Shaping a nanobody against a nuclear transport factor 2 family protein

The starting design is a 121-residue nanobody that sits on its target, a nuclear transport factor 2 family protein from Gammaproteobacteria, mainly through its CDR3 loop.

Target: MTTAEQHLIDLSDKIVEIELRKDADALERYIADDYVGVDPSGALIDKEIAVGRYRRDDFHLYEHGVSDISVTVTAGTALEIGVMTLRGRLGAFEFGGRYRYIHYWLHTADGWKVRASQLTPILRD

Starting nanobody: QVQLQESGGGLVQAGGSLRLSCAASGRLFRNSPMGWYRQAPGKERELVATISTSGITNYADSVRGRFTIARDNAKNTVYLQMNSLNPEDTAVYYCNAAPINIWTVKEYNYWGQGTQVTVSS

Co-folded model of the target and the binder:
């Protein structure tokens, strides 16, 4: 595992901690302004949505973690693939799930930022 | 394709009881808070009762203590037990499923076709 790969794994763990404490301002630093995400239903998410949910008083995570992380770094870009597990609520709606995720990273003057993501549900057999 | 189907309505005497049922597709049921609403002639649709995915209930003041909402996760069905009915409970009763997409923060509402409840004096 290279130093760059370990750095991005460490950033992924840090982002999980930021999301758990709902620190939207800190999260903004790691998300590109032109970010695009694809949610588990196929809907598109921009940075305002991806960060903004953490500013809501009625959004809470009880558990949030990432595992089985694979990172490949190529010339200022990186592909991260892992498993995300989360449990929480939005208003009265309780949710939980496991997702195979992809994060596409760009190295910028301000550090590494997530440029794109996609989430696929991991369904039980 | 029917996603919500109500049943159990009918004509009942004042003081009587009815139990409404709403069958949902398993996918819709698992992801949704469920509710019952009613609409009397000439009135707006109003909330009767809700039940969260974890079983937390809420009731309109006009039905509290008389109506009970319950969900049966094995049958993908929500029920409304209506006791001590009076003529003012006469309405079309609608089942509601209200899933939320946590990633886009969008709320959705699905409605059944409704079932008539008529309470005679």
């Amino acid at each position: 595992m290279t130093t760059a790969e370990q750095h991005l794994i460490d950033l992924s763990d840090k982002i999980v901690e930021i999301e758990l404490r709902k620190d939207a301002d800190a999260l903004e630093r790691y998300i590109a302004d032109d970010y695009v995400g694809v949610d588990p239903s196929g809907a598109l998410i921009d940075k305002e949505i991806a960060v903004g949910r953490y500013r809501r008083d009625d959004f809470h995570l009880y558990e949030h973690g990432v595992s089985d992380i694979s990172v490949t770094v190529t010339a200022g870009t990186a592909l991260e693939i892992g498993v995300m597990t989360l449990r929480g609520r939005l208003g009265a709606f309780e949710f939980g799930g496991r997702y195979r995720y992809i994060h596409y990273w760009l190295h910028t003057a301000d550090g590494w930022k997530v440029r794109a993501s996609q989430l696929t549900p991991i369904l039980r057999d | 394709q029917v996603q919500l189907q109500e049943s159990g309505g009918g004509l009942v005497q004042a003081g009587g009881s009815l139990r409404l049922s709403c069958a949902a597709s398993g996918r819709l049921f698992r992801n949704s808070p469920m509710g019952w609403y009613r609409q009397a002639p000439g009135k707006e649709r109003e909330l009767v009762a809700t039940i969260s995915t974890s079983g937390i209930t809420n009731y309109a003041d006009s039905v509290r203590g008389r109506f009970t909402i319950a969900r049966d996760n094995a049958k993908n069905t929500v029920y409304l037990q209506m006791n001590s009915l009076n003529p003012e409970d006469t309405a079309v009763y609608y089942c509601n499923a209200a899933p939320i997409n946590i990633w886009t923060v969008k709320e959705y509402n699905y409605w059944g076709q409704g079932t008539q409840v008529t309470v005679s004096s």

Numbering runs sequentially along each chain, without an antibody scheme. In CDR3, W103 lies against target D39, P40, L86, Y99 and L119 and makes a backbone hydrogen bond to target R53, while N101 hydrogen-bonds to target D39. Binder I100, I102 and V105 together cover a hydrophobic patch of target L90, F93 and F95. From CDR1, P33 rests on target F93, and from CDR2, S54 hydrogen-bonds to target E94.

Nothing here is measured: the structures are computed, and each outcome comes from comparing predicted interfaces.

1. Binder S54 bonds to target E94, and binder I100 touches target L90 and F93. Would S54T with I100V help or hurt the interaction? Prediction: Neither, really. Valine keeps both hydrophobic contacts, while threonine only grazes E94, suggesting that this hydrogen bond is dispensable here. The starting design remains the current lead.

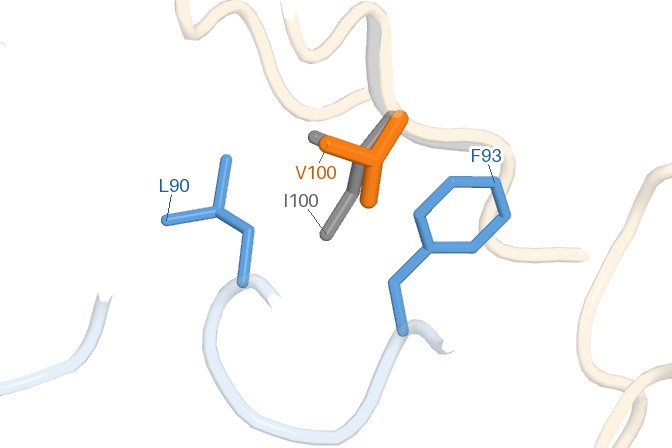
I100V beside target L90 and F93, with the old side chain gray, the new one orange and target residues blue. Each close-up shows one of several predicted models, with close polar atoms joined by dashes; the text counts only contacts that most of the models share.

2. Binder P99 has no steady target contact, and V105 leans on target L90. Is the P99T, V105E variant an improvement over the current lead? Prediction: Yes, and it becomes the lead. E105 keeps L90 and forms salt bridges with target R53 and R56, while T99 brushes target F93. Binder A98 and E107 now meet F93, though I102 leaves it and S54 loses its bond. Charge pairing or a resettled loop could explain the gain.

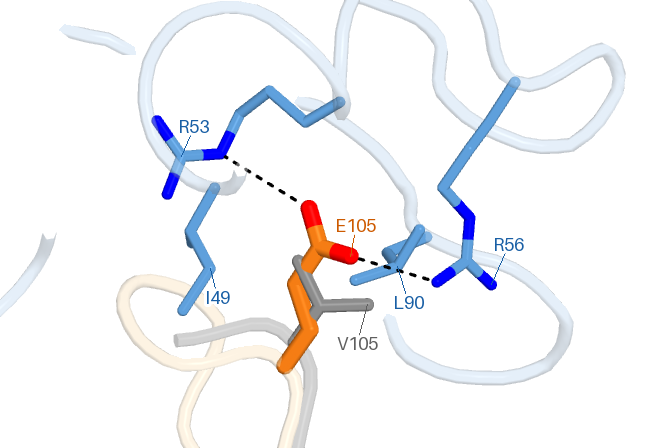
V105E with target I49, R53, R56 and L90.

3. Binder W103 nestles among target D39, P40, L86, Y99 and L119, while T104 skims target D39, A43 and I45. With W103F and T104Q, does the nanobody hold on as well as before? Prediction: No, far less well. No reliable bound arrangement emerges, so there are no new contacts to read. A smaller ring may fill the site poorly, or glutamine may crowd its edge.

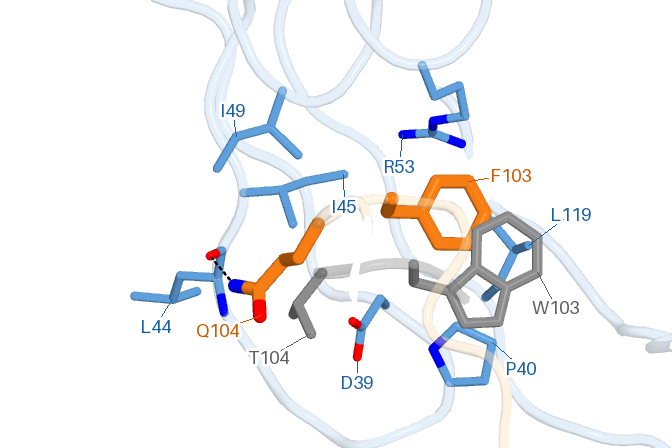
W103F and T104Q with target D39, P40, I45, R53 and L119.

4. Binder P33 now touches target A92 and F93, and E105 meets target R53, R56 and L90. If P33I and E105G go in, would the complex be more or less stable? Prediction: More stable, and both changes carry forward. I33 keeps proline's partners, G105 gives up the salt bridges, and binder T53 and S54 gain hydrogen bonds to target E94. The salt bridges thus appear optional. Isoleucine's shape or glycine's flexibility may let CDR2 settle closer.

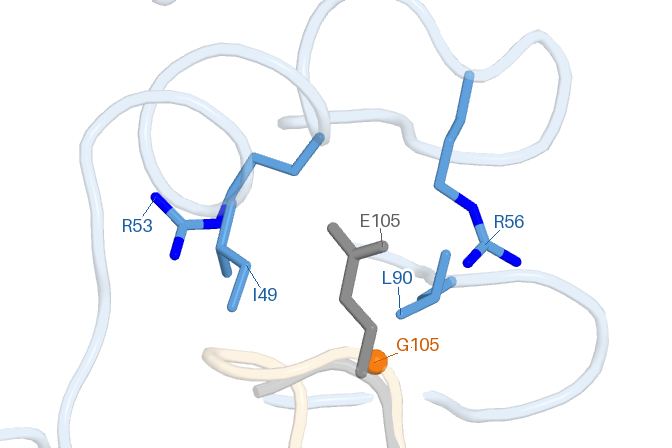
E105G with target I49, R53, R56 and L90.

5. Binder I100 covers target L90 and F93, and W103 fills the site around target P40 and L119. Would the I100G, W103Y variant bind less well than the current lead? Prediction: Yes, far less well. The nanobody cannot be placed with confidence. Glycine removes a hydrophobic side chain and tyrosine offers a smaller, more polar ring, so both patches may suffer.

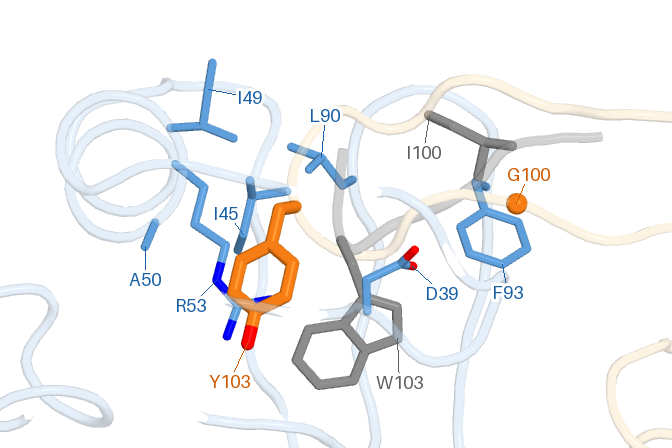
W103Y and I100G with target D39, R53, L90 and F93.

6. Binder A98 and I100 both touch target F93, and I100 also reaches target L90. Does the nanobody bind better with A98L and I100L? Prediction: No, worse. The leucines keep those partners, but binder E107 leaves F93 and S54 loses its backbone bond to target E94. Extra bulk or altered branching near F93 may nudge the neighbors out of place.

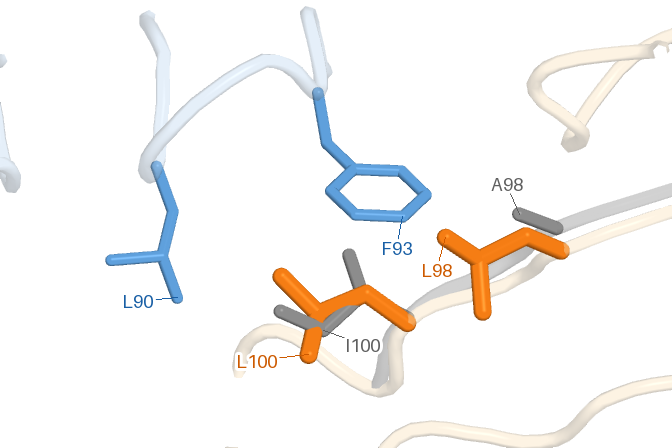
I100L and A98L with target L90 and F93.

7. Binder I100 sits on target L90 and F93, and W103 counts target L86 among its partners. Would I100L with W103F help or hurt the interaction? Prediction: Hurt. L100 keeps its contacts, and F103 keeps all of tryptophan's except L86, as might be expected of a smaller ring. Binder S54 again loses its backbone bond, as in the other I100L variant, so leucine may share the blame.

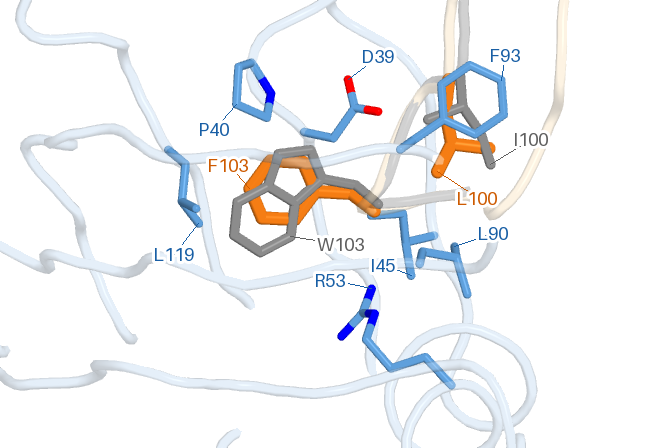
W103F and I100L with target D39, P40, R53, L90, F93 and L119.

8. Binder W103 lies against target D39 and nearby hydrophobic residues, while G105 just brushes target R56 and L90. Is the W103E, G105A variant an improvement over the current lead? Prediction: No, it is a large step backward. The binding arrangement becomes uncertain. Glutamate probably sacrifices ring packing while bringing negative charge near D39, though alanine's part cannot be separated out.

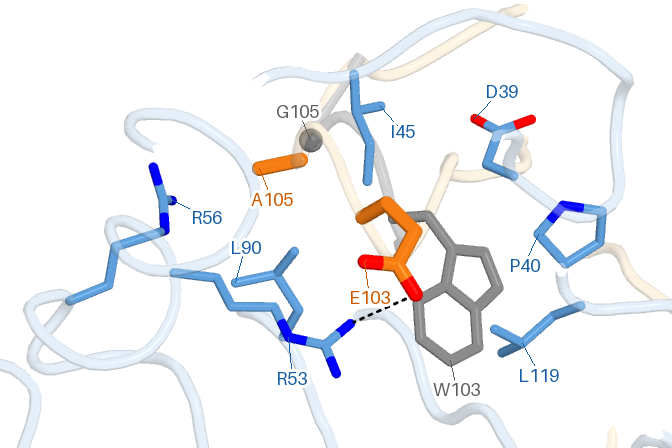
W103E and G105A with target D39, P40, R53, R56, L90 and L119.

9. Binder I33 rests on target A92 and F93, and W103 reaches target L86, Y99 and L119. Does the I33V, W103M variant hold on as well as before? Prediction: No, much less well. No trustworthy placement is found. Both replacements are hydrophobic but smaller, which suggests that size and shape matter as well as greasiness.

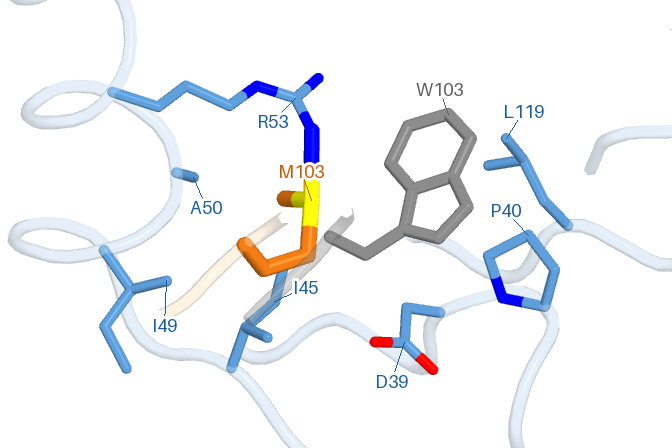
W103M with target D39, P40, R53 and L119.

10. Binder S52 grazes target E94, and N101 hydrogen-bonds to target D39. With S52Y and N101Q, would the complex be more or less stable? Prediction: Far less stable. The complex is too uncertain to show contacts. Glutamine may be too long for the D39 bond, or tyrosine too bulky beside E94.

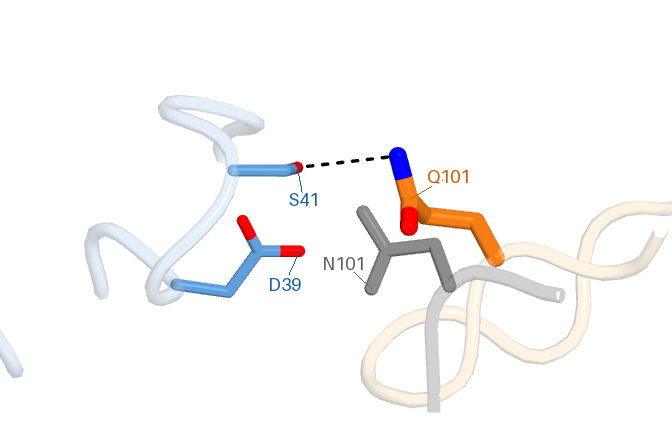
N101Q with target D39 and S41.

11. Binder S54 bonds to target E94, and W103 occupies its largely hydrophobic site beside target D39 and R53. Would the S54N, W103R variant bind less well than the current lead? Prediction: Yes, by a wide margin. It finds no dependable seat. Arginine could in principle pair with D39, but it probably replaces the broad ring poorly, and asparagine may disturb the E94 bonds.

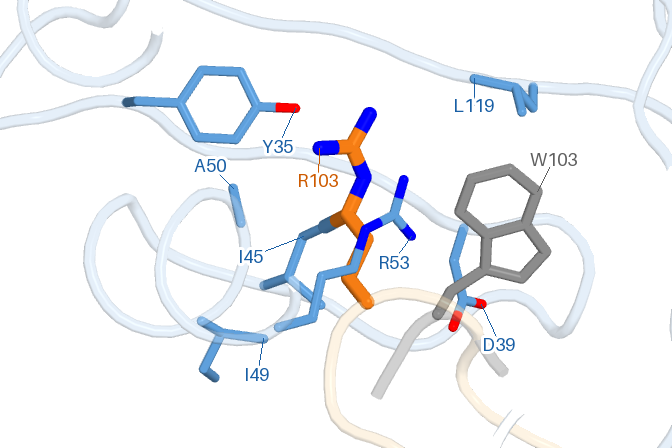
W103R with target Y35, D39, R53 and L119.

12. Binder S54 and N101 hydrogen-bond to target E94 and D39, respectively. Does the nanobody bind better with S54P and N101K? Prediction: No, far worse. Its position on the target is unresolved. Proline has neither a hydroxyl nor a backbone NH to donate, and lysine may overshoot D39 despite its complementary charge.

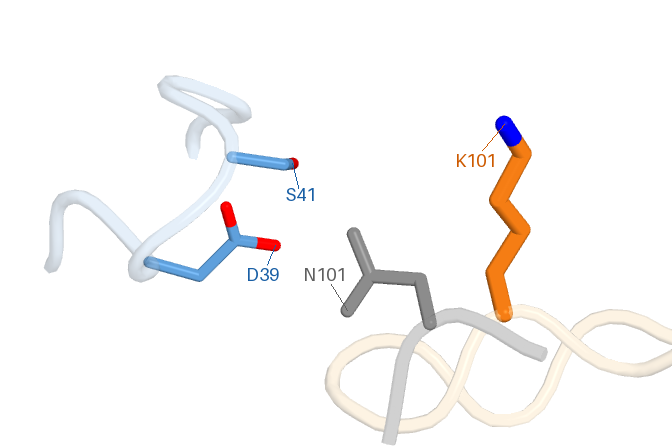
N101K with target D39 and S41.

13. Binder I33 touches target A92 and F93, while binder Y108 makes no lasting target contact. Would I33P with Y108D help or hurt the interaction? Prediction: Hurt, badly. P33 keeps only F93, D108 has no steady partner, and binder S54 loses its backbone bond. Since earlier leads tolerate P33, the contacts hardly explain so large a drop. Y108 may help support CDR3.

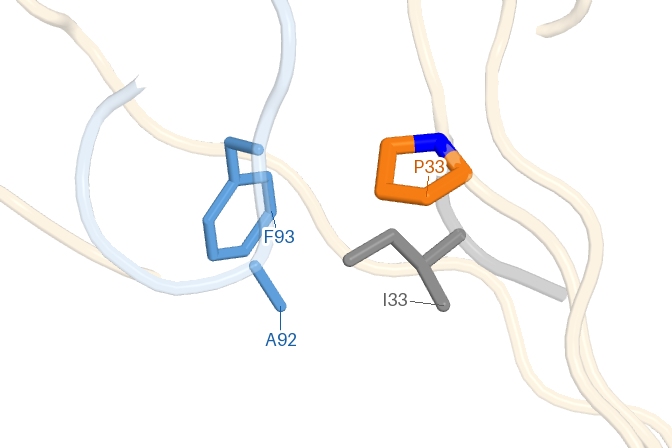
I33P with target A92 and F93.

14. Binder I33 lies on target A92 and F93, and binder T53 bonds to target E94. Is the I33T, T53H variant an improvement over the current lead? Prediction: No, it is a long step backward. T33 only skims F93, H53 grazes A92 and E94 without the bond, and binder A98 leaves F93. Weaker packing and lost hydrogen bonding may both contribute.

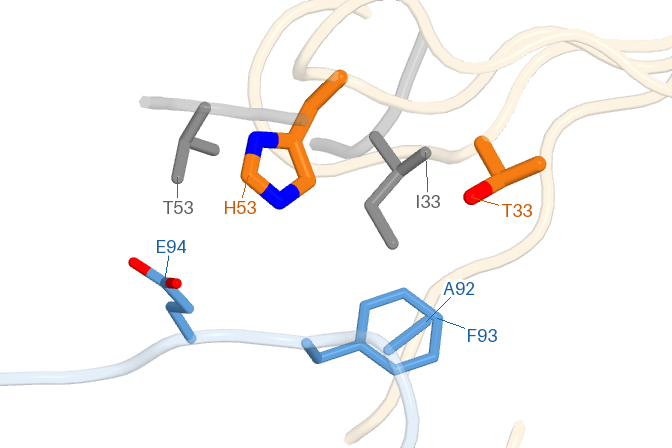
I33T and T53H with target A92, F93 and E94.

15. Binder S52 lightly touches target E94, and binder N109 has no steady target partner. Does the S52T, N109H variant hold on as well as before? Prediction: Yes, and even better, so it takes the lead. T52 brushes target A92 as well as E94, while H109 gains no lasting contact. These small differences leave the improvement unexplained.

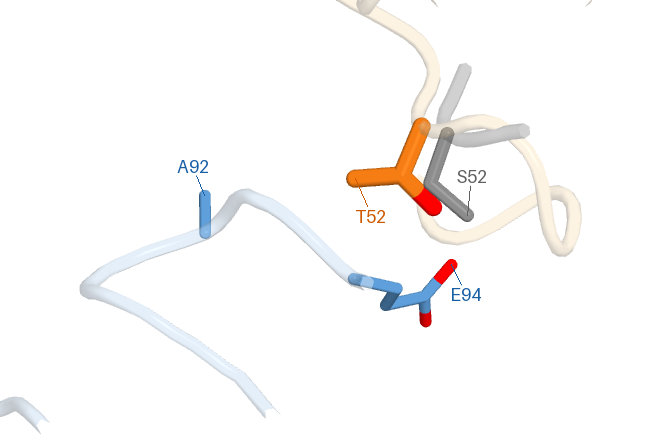
S52T with target A92 and E94.

The best design overall is variant 15, predicted to bind far better than the start. It carries P33I, S52T, P99T, V105G (by way of E105) and N109H.

Final nanobody: QVQLQESGGGLVQAGGSLRLSCAASGRLFRNSIMGWYRQAPGKERELVATITTSGITNYADSVRGRFTIARDNAKNTVYLQMNSLNPEDTAVYYCNAATINIWTGKEYHYWGQGTQVTVSS

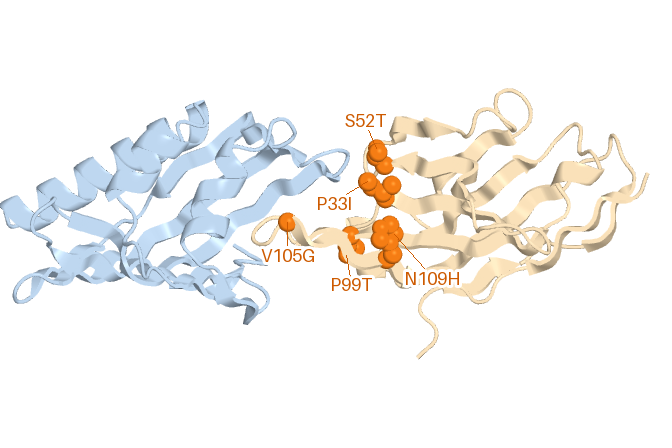
The whole final complex, with the target pale blue, the binder pale orange and side chains that differ from the start as orange spheres.

The predictions favor a large aromatic anchor at binder position 103. In the final design, tryptophan there meets target D39, P40, M84, L86, Y99 and L119 and makes a backbone bond to R53. Beside it they favor a short amide, N101, bonding to target D39 and S41. Every variant replacing either residue fares worse, although each also carries a second change.

On the target's L90, A92, F93 and F95 patch, the predictions favor aliphatic side chains at binder I33, A98, I100 and I102, with E107 also resting on F93. Valine appears tolerated at 100. Target E94 is best met by small hydrogen-bond donors, binder T53 and S54, while binder position 105 seems to need no salt bridge.

The modelled results argue against shrinking or charging the anchor, lengthening binder residue 101, crowding target F93 or stripping its hydrophobic cover. They also suggest caution with binder residues such as Y108, which may matter without steadily touching the target.